# Mutating a minibinder against a Chromatiaceae phosphohydrolase

One target leucine, near the start of a helix, offers the starting binder both a nonpolar side chain to rest against and a backbone hydrogen bond. It belongs to a metal dependent phosphohydrolase from Chromatiaceae, and the binder is a helical protein of 80 residues.

Target sequence: MLHAAHTTIKSVATARSRSYIHQRVTMNDMKLNMQDIARSGHVTRWHSVRCARSQTLAEHHYLVTMIARELMIRILGDELPAETRLQALEYALTHDAPELLTGDLPSPLKHRIAEITGANDPLVRIEREIAPEIAARKSALEGSALALIIKLADLMDGCLFIHEEGIGRHAALVAQKSEAALRQKTEEAQKTFSHLDWSPVMELYSQMRGESGADNRLLFERAQPTG

Starting binder: MSEAEREFLRILSENGFRPLAAEILLDYAKEELEEVRAKGGSSPALEEAIRKLVRAVAAYSSMSEEEGAALVKRVISALR

Predicted structure:
């Protein structure tokens, strides 16, 4: 995934490497590599909310990708060009990969930084330096129904996680606000892309919460003693 | 890149499509038009290609279905 343009990069881990300070060290040192990707299973999210367990970045990426894939089918159909699906799913799978280097940055903080800095948002610049290919995919999707589907999948993953794992009054408030944000964003999507039916968003969320009235956990049922 | 392909991309750019999205749609349109040719240029084959392209355009744009169909017919005509 992040193999492109990897030259033979000599070790620049030491700041005192005499020959590499003046090279393009900052660009190469900032770019994600597969050793960074290998850490996806221990970089975690939700640091400001009490939870029963940590959500890893790997878990988040997988769930967002699977939800986005399902929403693409339900909202856009299964006849999209293969390259369109590939671009959307690759972005979903890697959209938070810069957090392997920056750490988890909560959405309210990112939003506030963007408000303060406007066109000079340093996080946008840093993310572009860390993962130029991911930034290019994000840019290609900007303003599209696909970008919105991925954003809704991201919100849905958060709703599912905090509902299941959140602990205490603050987590309950975050869960409530997260669901409201999901509903509000869905309504915005329906208004903006009125040619599409966005009802699958809340339908899928209800299904994944187990609110549909059907329990599809066949393995769990088979693990019960048969009488 | 052909003059027809440049015109296709120009039309999409004028309608707010990002360059990569426009290139994906162009490649898809070329694929679909090759299928139309393989089916003898029949009207049902062309209608199917248009329908598929309208769906693809809908993934990238907030246009109404009618606006998307009109855009697709225009860009297919330019591509020929």
């Amino acid at each position: 995934m992040l193999h492109a343009a990897h030259t033979t990069i000599k070790s620049v881990a030491t700041a005192r490497s005499r020959s590499y300070i003046h090279q393009r060290v900052t660009m190469n040192d900032m770019k994600l590599n597969m050793q960074d990707i290998a850490r996806s299973g221990h970089v975690t999210r939700w640091h400001s909310v009490r939870c029963a367990r940590s959500q890893t970045l790997a878990e988040h990426h997988y769930l967002v990708t699977m939800i986005a894939r399902e929403l693409m089918i339900r909202i856009l159909g299964d006849e999209l060009p293969a390259e369109t699906r590939l671009q959307a799913l690759e972005y979903a799978l890697t959209h938070d990969a810069p957090e392997l280097l920056t750490g988890d940055l909560p959405s309210p903080l990112k939003h506030r930084i963007a408000e303060i800095t406007g066109a000079n948002d340093p996080l946008v610049r840093i993310e572009r330096e860390i993962a130029p290919e991911i930034a290019a995919r994000k840019s290609a999707l900007e303003g599209s129904a696909l970008a919105l589907i991925i954003k809704l999948a991201d919100l849905m993953d958060g709703c599912l996680f905090i509902h299941e794992e959140g602990i205490g009054r603050h987590a309950a408030l975050v869960a409530q606000k997260s669901e409201a944000a999901l509903r509000q964003k869905t309504e915005e999507a329906q208004k903006t892309f009125s040619h599409l039916d966005w009802s699958p968003v809340m339908e899928l969320y209800s299904q994944m919460r187990g609110e549909s009235g059907a329990d599809n956990r066949l393995l769990f049922e088979r693990a019960q003693p048969t009488g | 890149m052909s003059e027809a392909e440049r015109e296709f991309l120009r039309i999409l750019s004028e309608n707010g499509f990002r360059p990569l999205a426009a290139e994906i749609l162009l490649d898809y349109a070329k694929e679909e038009l090759e299928e139309v040719r393989a089916k003898g240029g029949s009207s049902p084959a062309l209608e199917e290609a248009i329908r598929k392209l309208v769906r693809a355009v809908a993934a990238y744009s907030s246009m109404s279905e009618e606006e998307g169909a009109a855009l697709v017919k225009r860009v297919i005509s330019a591509l020929r």

Every effect reported here rests on a computed assessment of the interface in a predicted structure, and nothing is measured. Each candidate mutates the binder and is compared with the parent sequence, the best design up to that point.

## Helix 2 and the binder's loops

Candidate 1 changes Y to W at position 28, in helix 2, where tyrosine hydrogen-bonds to the backbone of target E79 and rests on target P81. Predicted affinity decreases sharply. No reliable complex emerges, but the larger indole lacks the hydroxyl and probably cannot reproduce that bond's geometry.

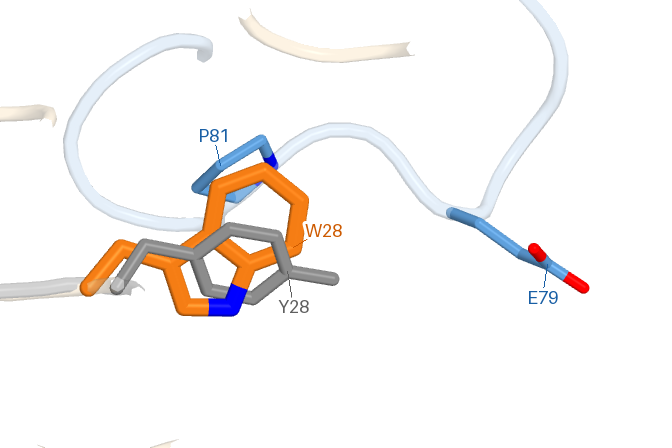
Y to W at position 28, with the old side chain gray, the new one orange, and target E79 and P81 blue. Throughout, dashed lines are the polar contacts of just the one model drawn; the text follows the consensus of the predictions, so the two can differ.

Candidate 2 mutates S to H at position 64, a loop residue that only grazes target H195. The mutation is predicted to be very damaging. The binder's placement becomes uncertain, so crowding by the ring is only a guess.

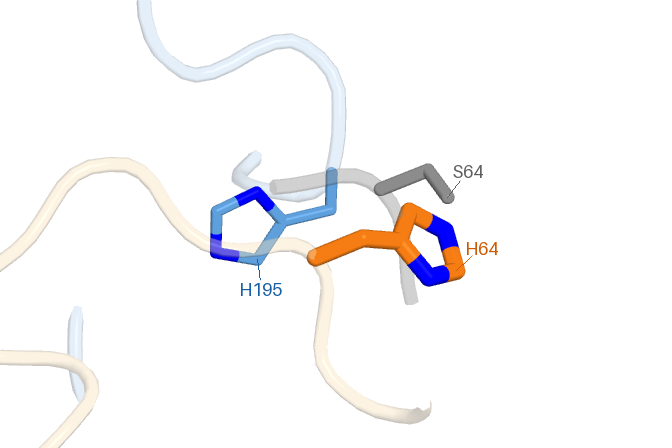
S to H at position 64, with target H195.

Loop residue R18 lies against target A140 and forms a salt bridge with target E142. With R to M at position 18, candidate 3 is expected to be a much weaker binder. It has no dependable pose, plausibly because neutral methionine cannot pair with the glutamate.

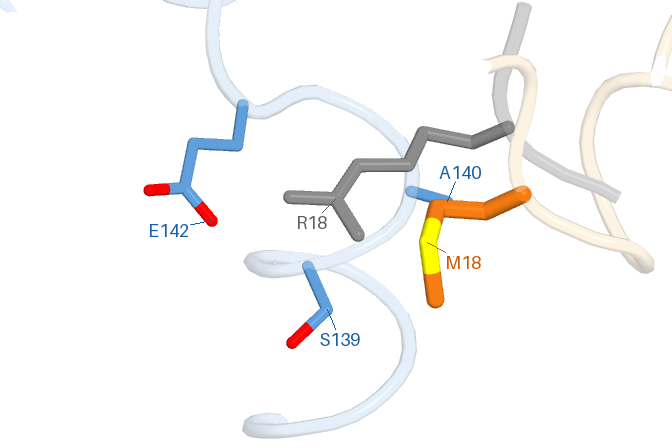
R to M at position 18, with target S139, A140 and E142.

Candidate 4 changes S to P at position 62, where the loop meets target T192 and F193. Computed binding goes up greatly, and P62 enters the parent sequence. Proline touches the same residues, while binder R18 loses its packing against target A140. The ring may stiffen the loop and suit the target's phenylalanine better than a hydroxyl does.

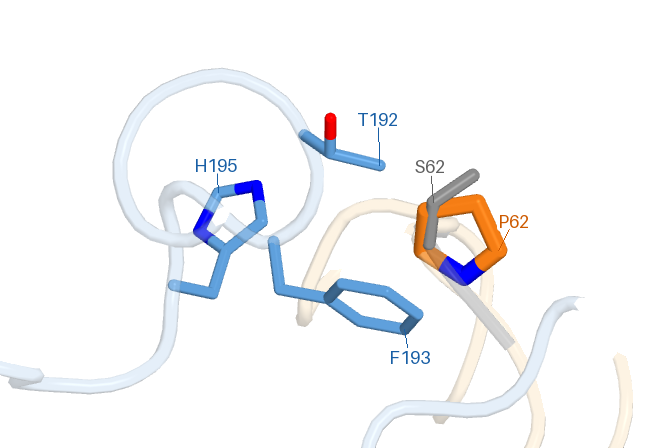
S to P at position 62, with target T192, F193 and H195.

## Positions outside the contact surface

Candidate 5 carries E to Q at position 32, a helix 2 site with no lasting target contact. This is predicted to be advantageous, and Q32 is carried forward. Glutamine makes no steady contact either, but binder R18 regains target A140 and trades packing against target E142 for a hydrogen bond to its backbone. Removing a negative charge may ease the approach to an acidic site.

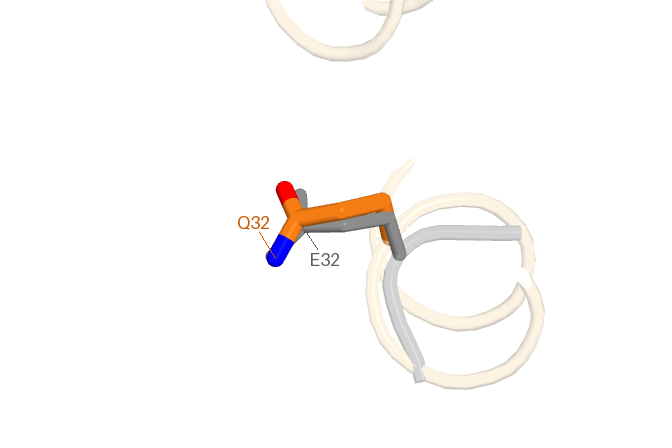
E to Q at position 32, with no target residue close enough to draw.

In helix 4, candidate 6 changes V to Y at position 72, which also lacks a steady target partner. Predicted affinity decreases steeply. Tyrosine gains no partner, and binder R18 loses its bond to the backbone of target E142. The contacts explain little, though the bulky ring might disturb the binder's fold.

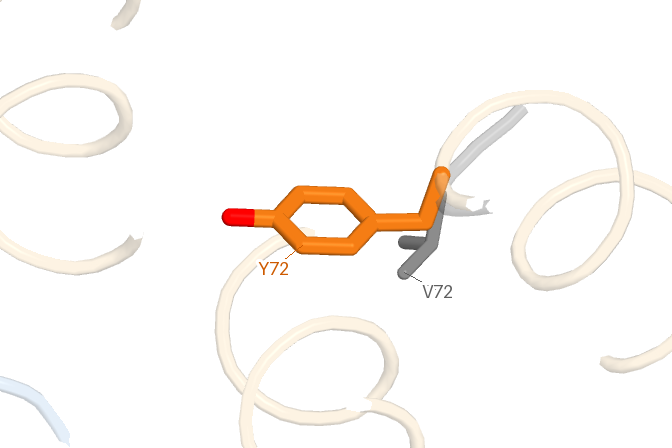
V to Y at position 72, with no target residue near enough to show.

## Helix 3 and the adjoining face of helix 2

Candidate 7 mutates Y to F at position 60, in helix 3. The tyrosine lies against target T84 and L146 and hydrogen-bonds to the threonine. The change is expected to reduce affinity greatly. Phenylalanine preserves the packing, and binder R18 adds packing against target E142, so the missing hydroxyl bond is the likely cause.

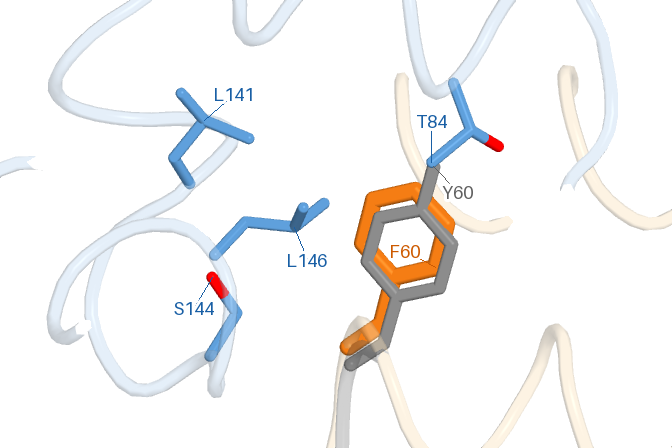
Y to F at position 60, with target T84, L141, S144 and L146.

Next door, binder A59 nestles against target L76 and L146, and its backbone hydrogen-bonds to those of target A145 and L146. Candidate 8 changes A to Y at position 59, and computed binding goes far down. The complex cannot be modelled with confidence. Backbones this close probably leave no room for a ring.

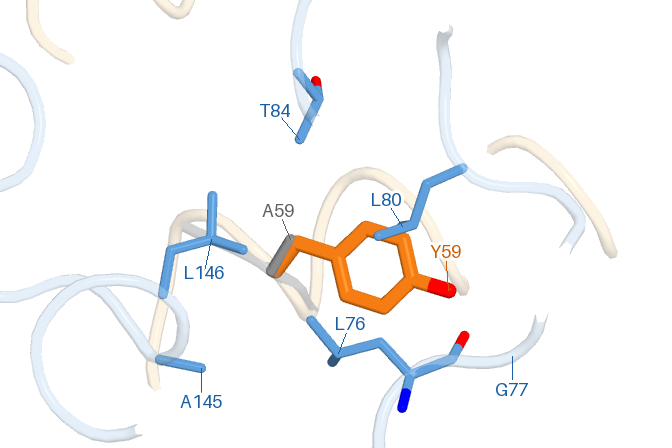
A to Y at position 59, overlaid on the parent's pose, with target L76, G77, L80, T84, A145 and L146.

Candidate 9 introduces A to K at position 58, where alanine lightly brushes target L76, A145, F193, H195 and L196. It is expected to be a weaker binder. Lysine skims only target A145, F193 and H195. Binder A59 loses both its bond and its packing with target L146, and binder R18 loses its backbone bond to target E142. The long side chain may nudge helix 3 out of its seat.

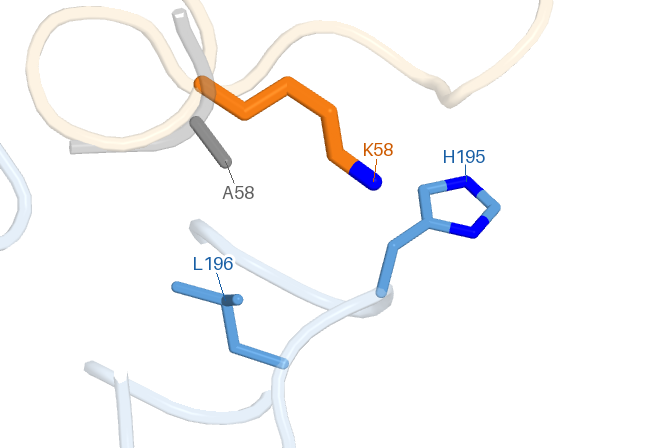
A to K at position 58, with target H195 and L196.

One turn earlier, candidate 10 changes R to F at position 55, replacing an arginine that leans on target L76. The mutation is predicted to be highly damaging. Phenylalanine hardly reaches target L76 and L80, and the bond from binder R18 to the backbone of target E142 disappears. A rigid ring seemingly cannot follow the path of arginine's flexible stem.

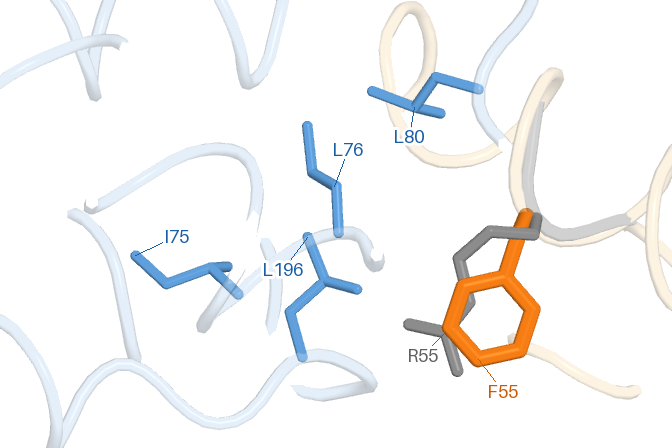
R to F at position 55, with target I75, L76, L80 and L196.

Candidate 11 makes the change I to L at position 24, where helix 2 presses against target E83. Predicted affinity decreases by a wide margin. Leucine keeps that contact, although binder R18 loses its backbone bond to target E142. Side-chain branching may influence how the helices sit, but the contacts do not account for so large an effect.

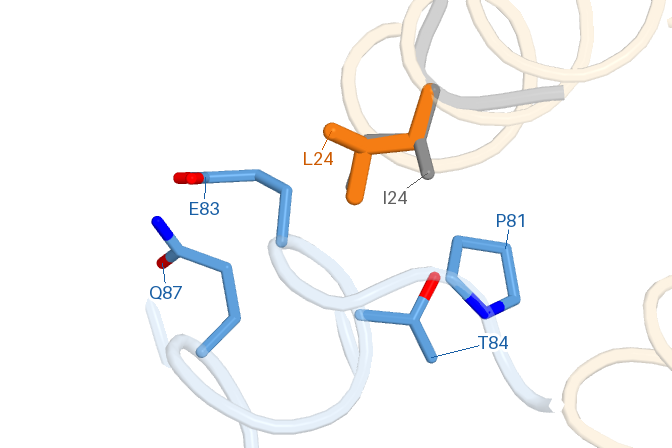
I to L at position 24, with target P81, E83, T84 and Q87.

Candidate 12 mutates A to D at position 59, the alanine seated against target L76, A145 and L146. This is expected to reduce affinity severely. No trustworthy pose results. Aspartate would probably bury a charge among leucines and, like tyrosine, need more space than a methyl group.

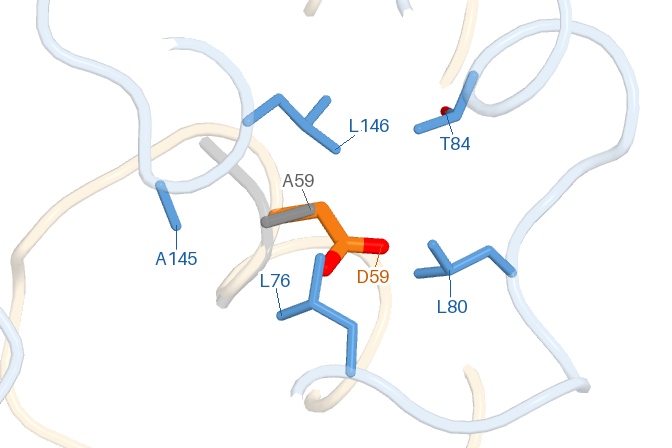
A to D at position 59, overlaid on the parent's pose, with target L76, L80, T84, A145 and L146.

In candidate 13, R to Y at position 51 replaces a helix 3 arginine that forms a salt bridge with target E79. The mutation is predicted to be tolerated, with about the same computed binding, and the parent sequence stays. Tyrosine has no steady target contact, but binder I24 gains packing against target P81 and the backbone of binder S61 bonds to target H195. These gains may offset the lost bridge, or the bridge may contribute little.

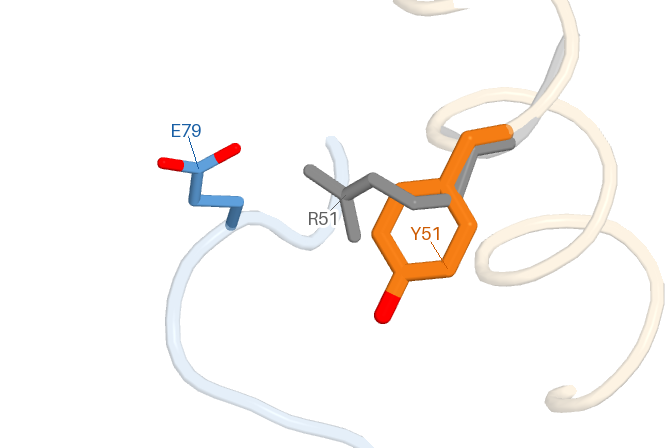
R to Y at position 51, with target E79.

Candidate 14 changes Y to V at position 60, removing the ring against target T84 and L146 along with its hydrogen bond. Computed binding goes down sharply. The binder finds no convincing placement. Valine lacks the hydroxyl, as phenylalanine does, and is probably also too short to preserve the packing.

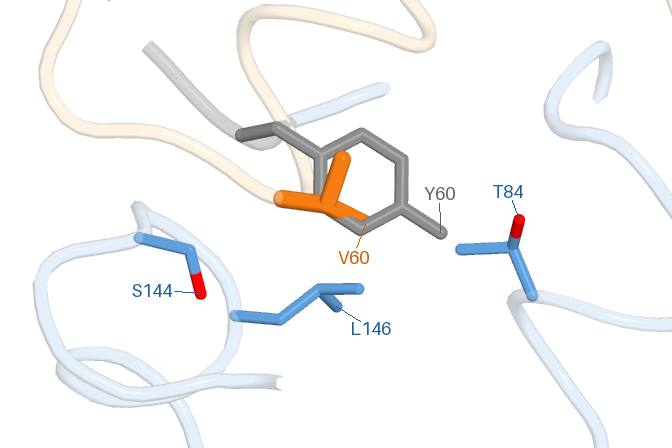
Y to V at position 60, with target T84, S144 and L146.

Candidate 15 has A to F at position 59, where the methyl group touches target L76 and L146. A much weaker binder is expected. The pose is again unresolved, consistent with a space too tight for any of the three larger residues tried.

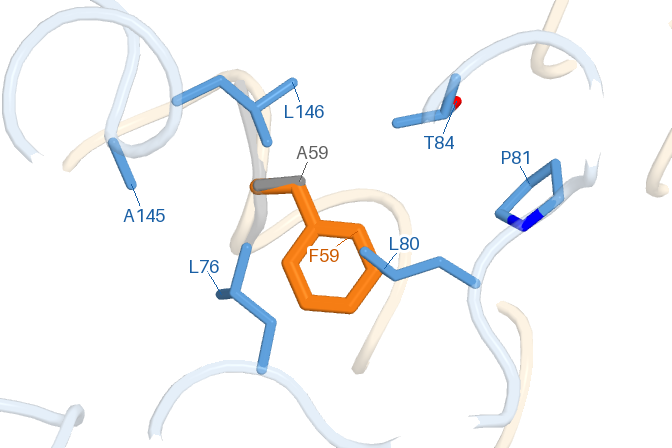
A to F at position 59, overlaid on the parent's pose, with target L76, L80, P81, T84, A145 and L146.

## The rim beside target E79

Candidate 16 changes K to R at position 52, a helix 3 lysine in faint contact with target E79. Predicted affinity is essentially unchanged, and the mutation is not kept. Arginine makes the same marginal contact, and its positive charge presumably serves equally well.

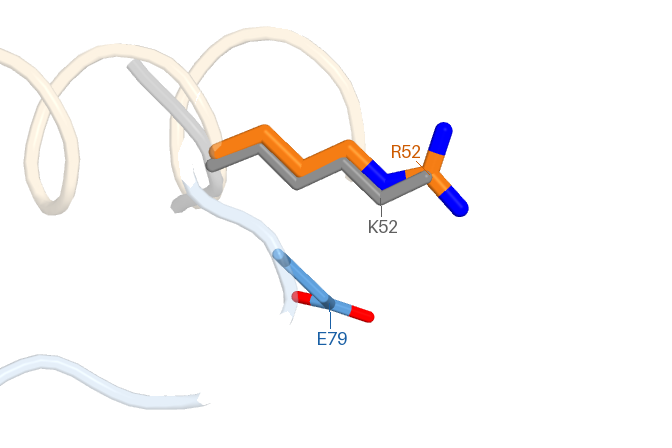
K to R at position 52, with target E79.

Candidate 17 replaces the same lysine beside target E79, with K to M at position 52. Computed binding goes down. Methionine makes fuller contact with the glutamate but is uncharged. Together with the arginine result, this suggests that charge matters more here than packing.

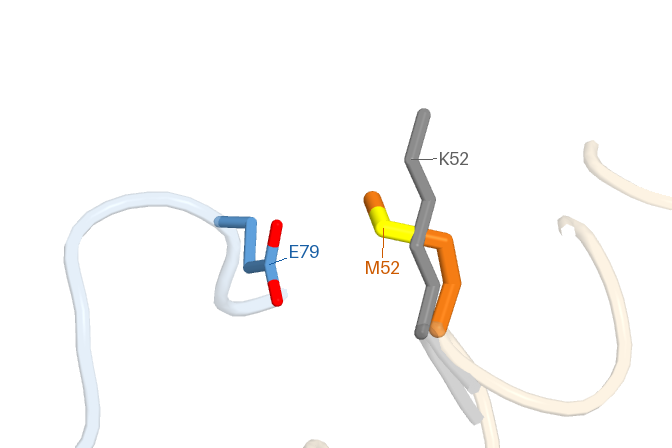
K to M at position 52, with target E79.

## The interface as a whole

The best design is candidate 5, which combines S to P at position 62 with E to Q at position 32. It is expected to be a much stronger binder than the starting design, and its interface is predicted with confidence.

Final binder: MSEAEREFLRILSENGFRPLAAEILLDYAKEQLEEVRAKGGSSPALEEAIRKLVRAVAAYSPMSEEEGAALVKRVISALR

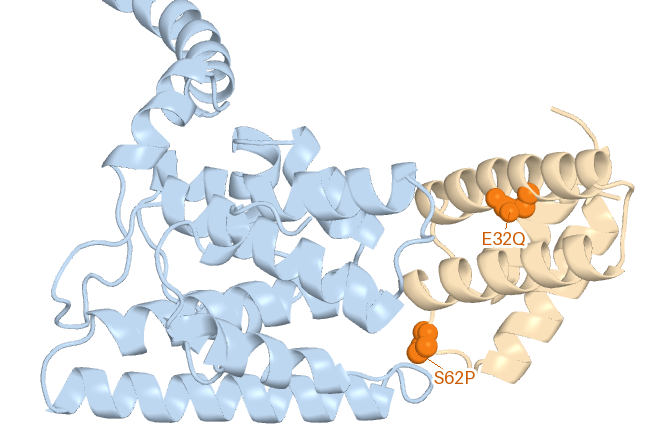
The final complex, with the target pale blue, the binder pale orange, and the changed side chains, P62 and Q32, as orange spheres.

The predictions favor a binder that seats helix 3 closely against target L76, T84, A145 and L146. That calls for small alanines at binder positions 58 and 59, tyrosine with its hydroxyl at 60, and arginine's flexible stem at 55. In the following loop, proline is preferred at 62, against target T192 and F193. Elsewhere, they favor binder R18 paired with target E142, Y28 bonded to the backbone of target E79, and isoleucine at 24 against target E83.

At the rim, the predictions favor a positive charge at binder position 52, while 51 can trade its salt bridge for tyrosine. Away from the contacts, glutamine is preferred to glutamate at 32. The changes to avoid are added bulk at 58 or 59, new or larger rings at 28, 55, 64 or 72, and loss of charge at 18 or 52. Even conservative swaps at 24 and 60 carry a large predicted cost.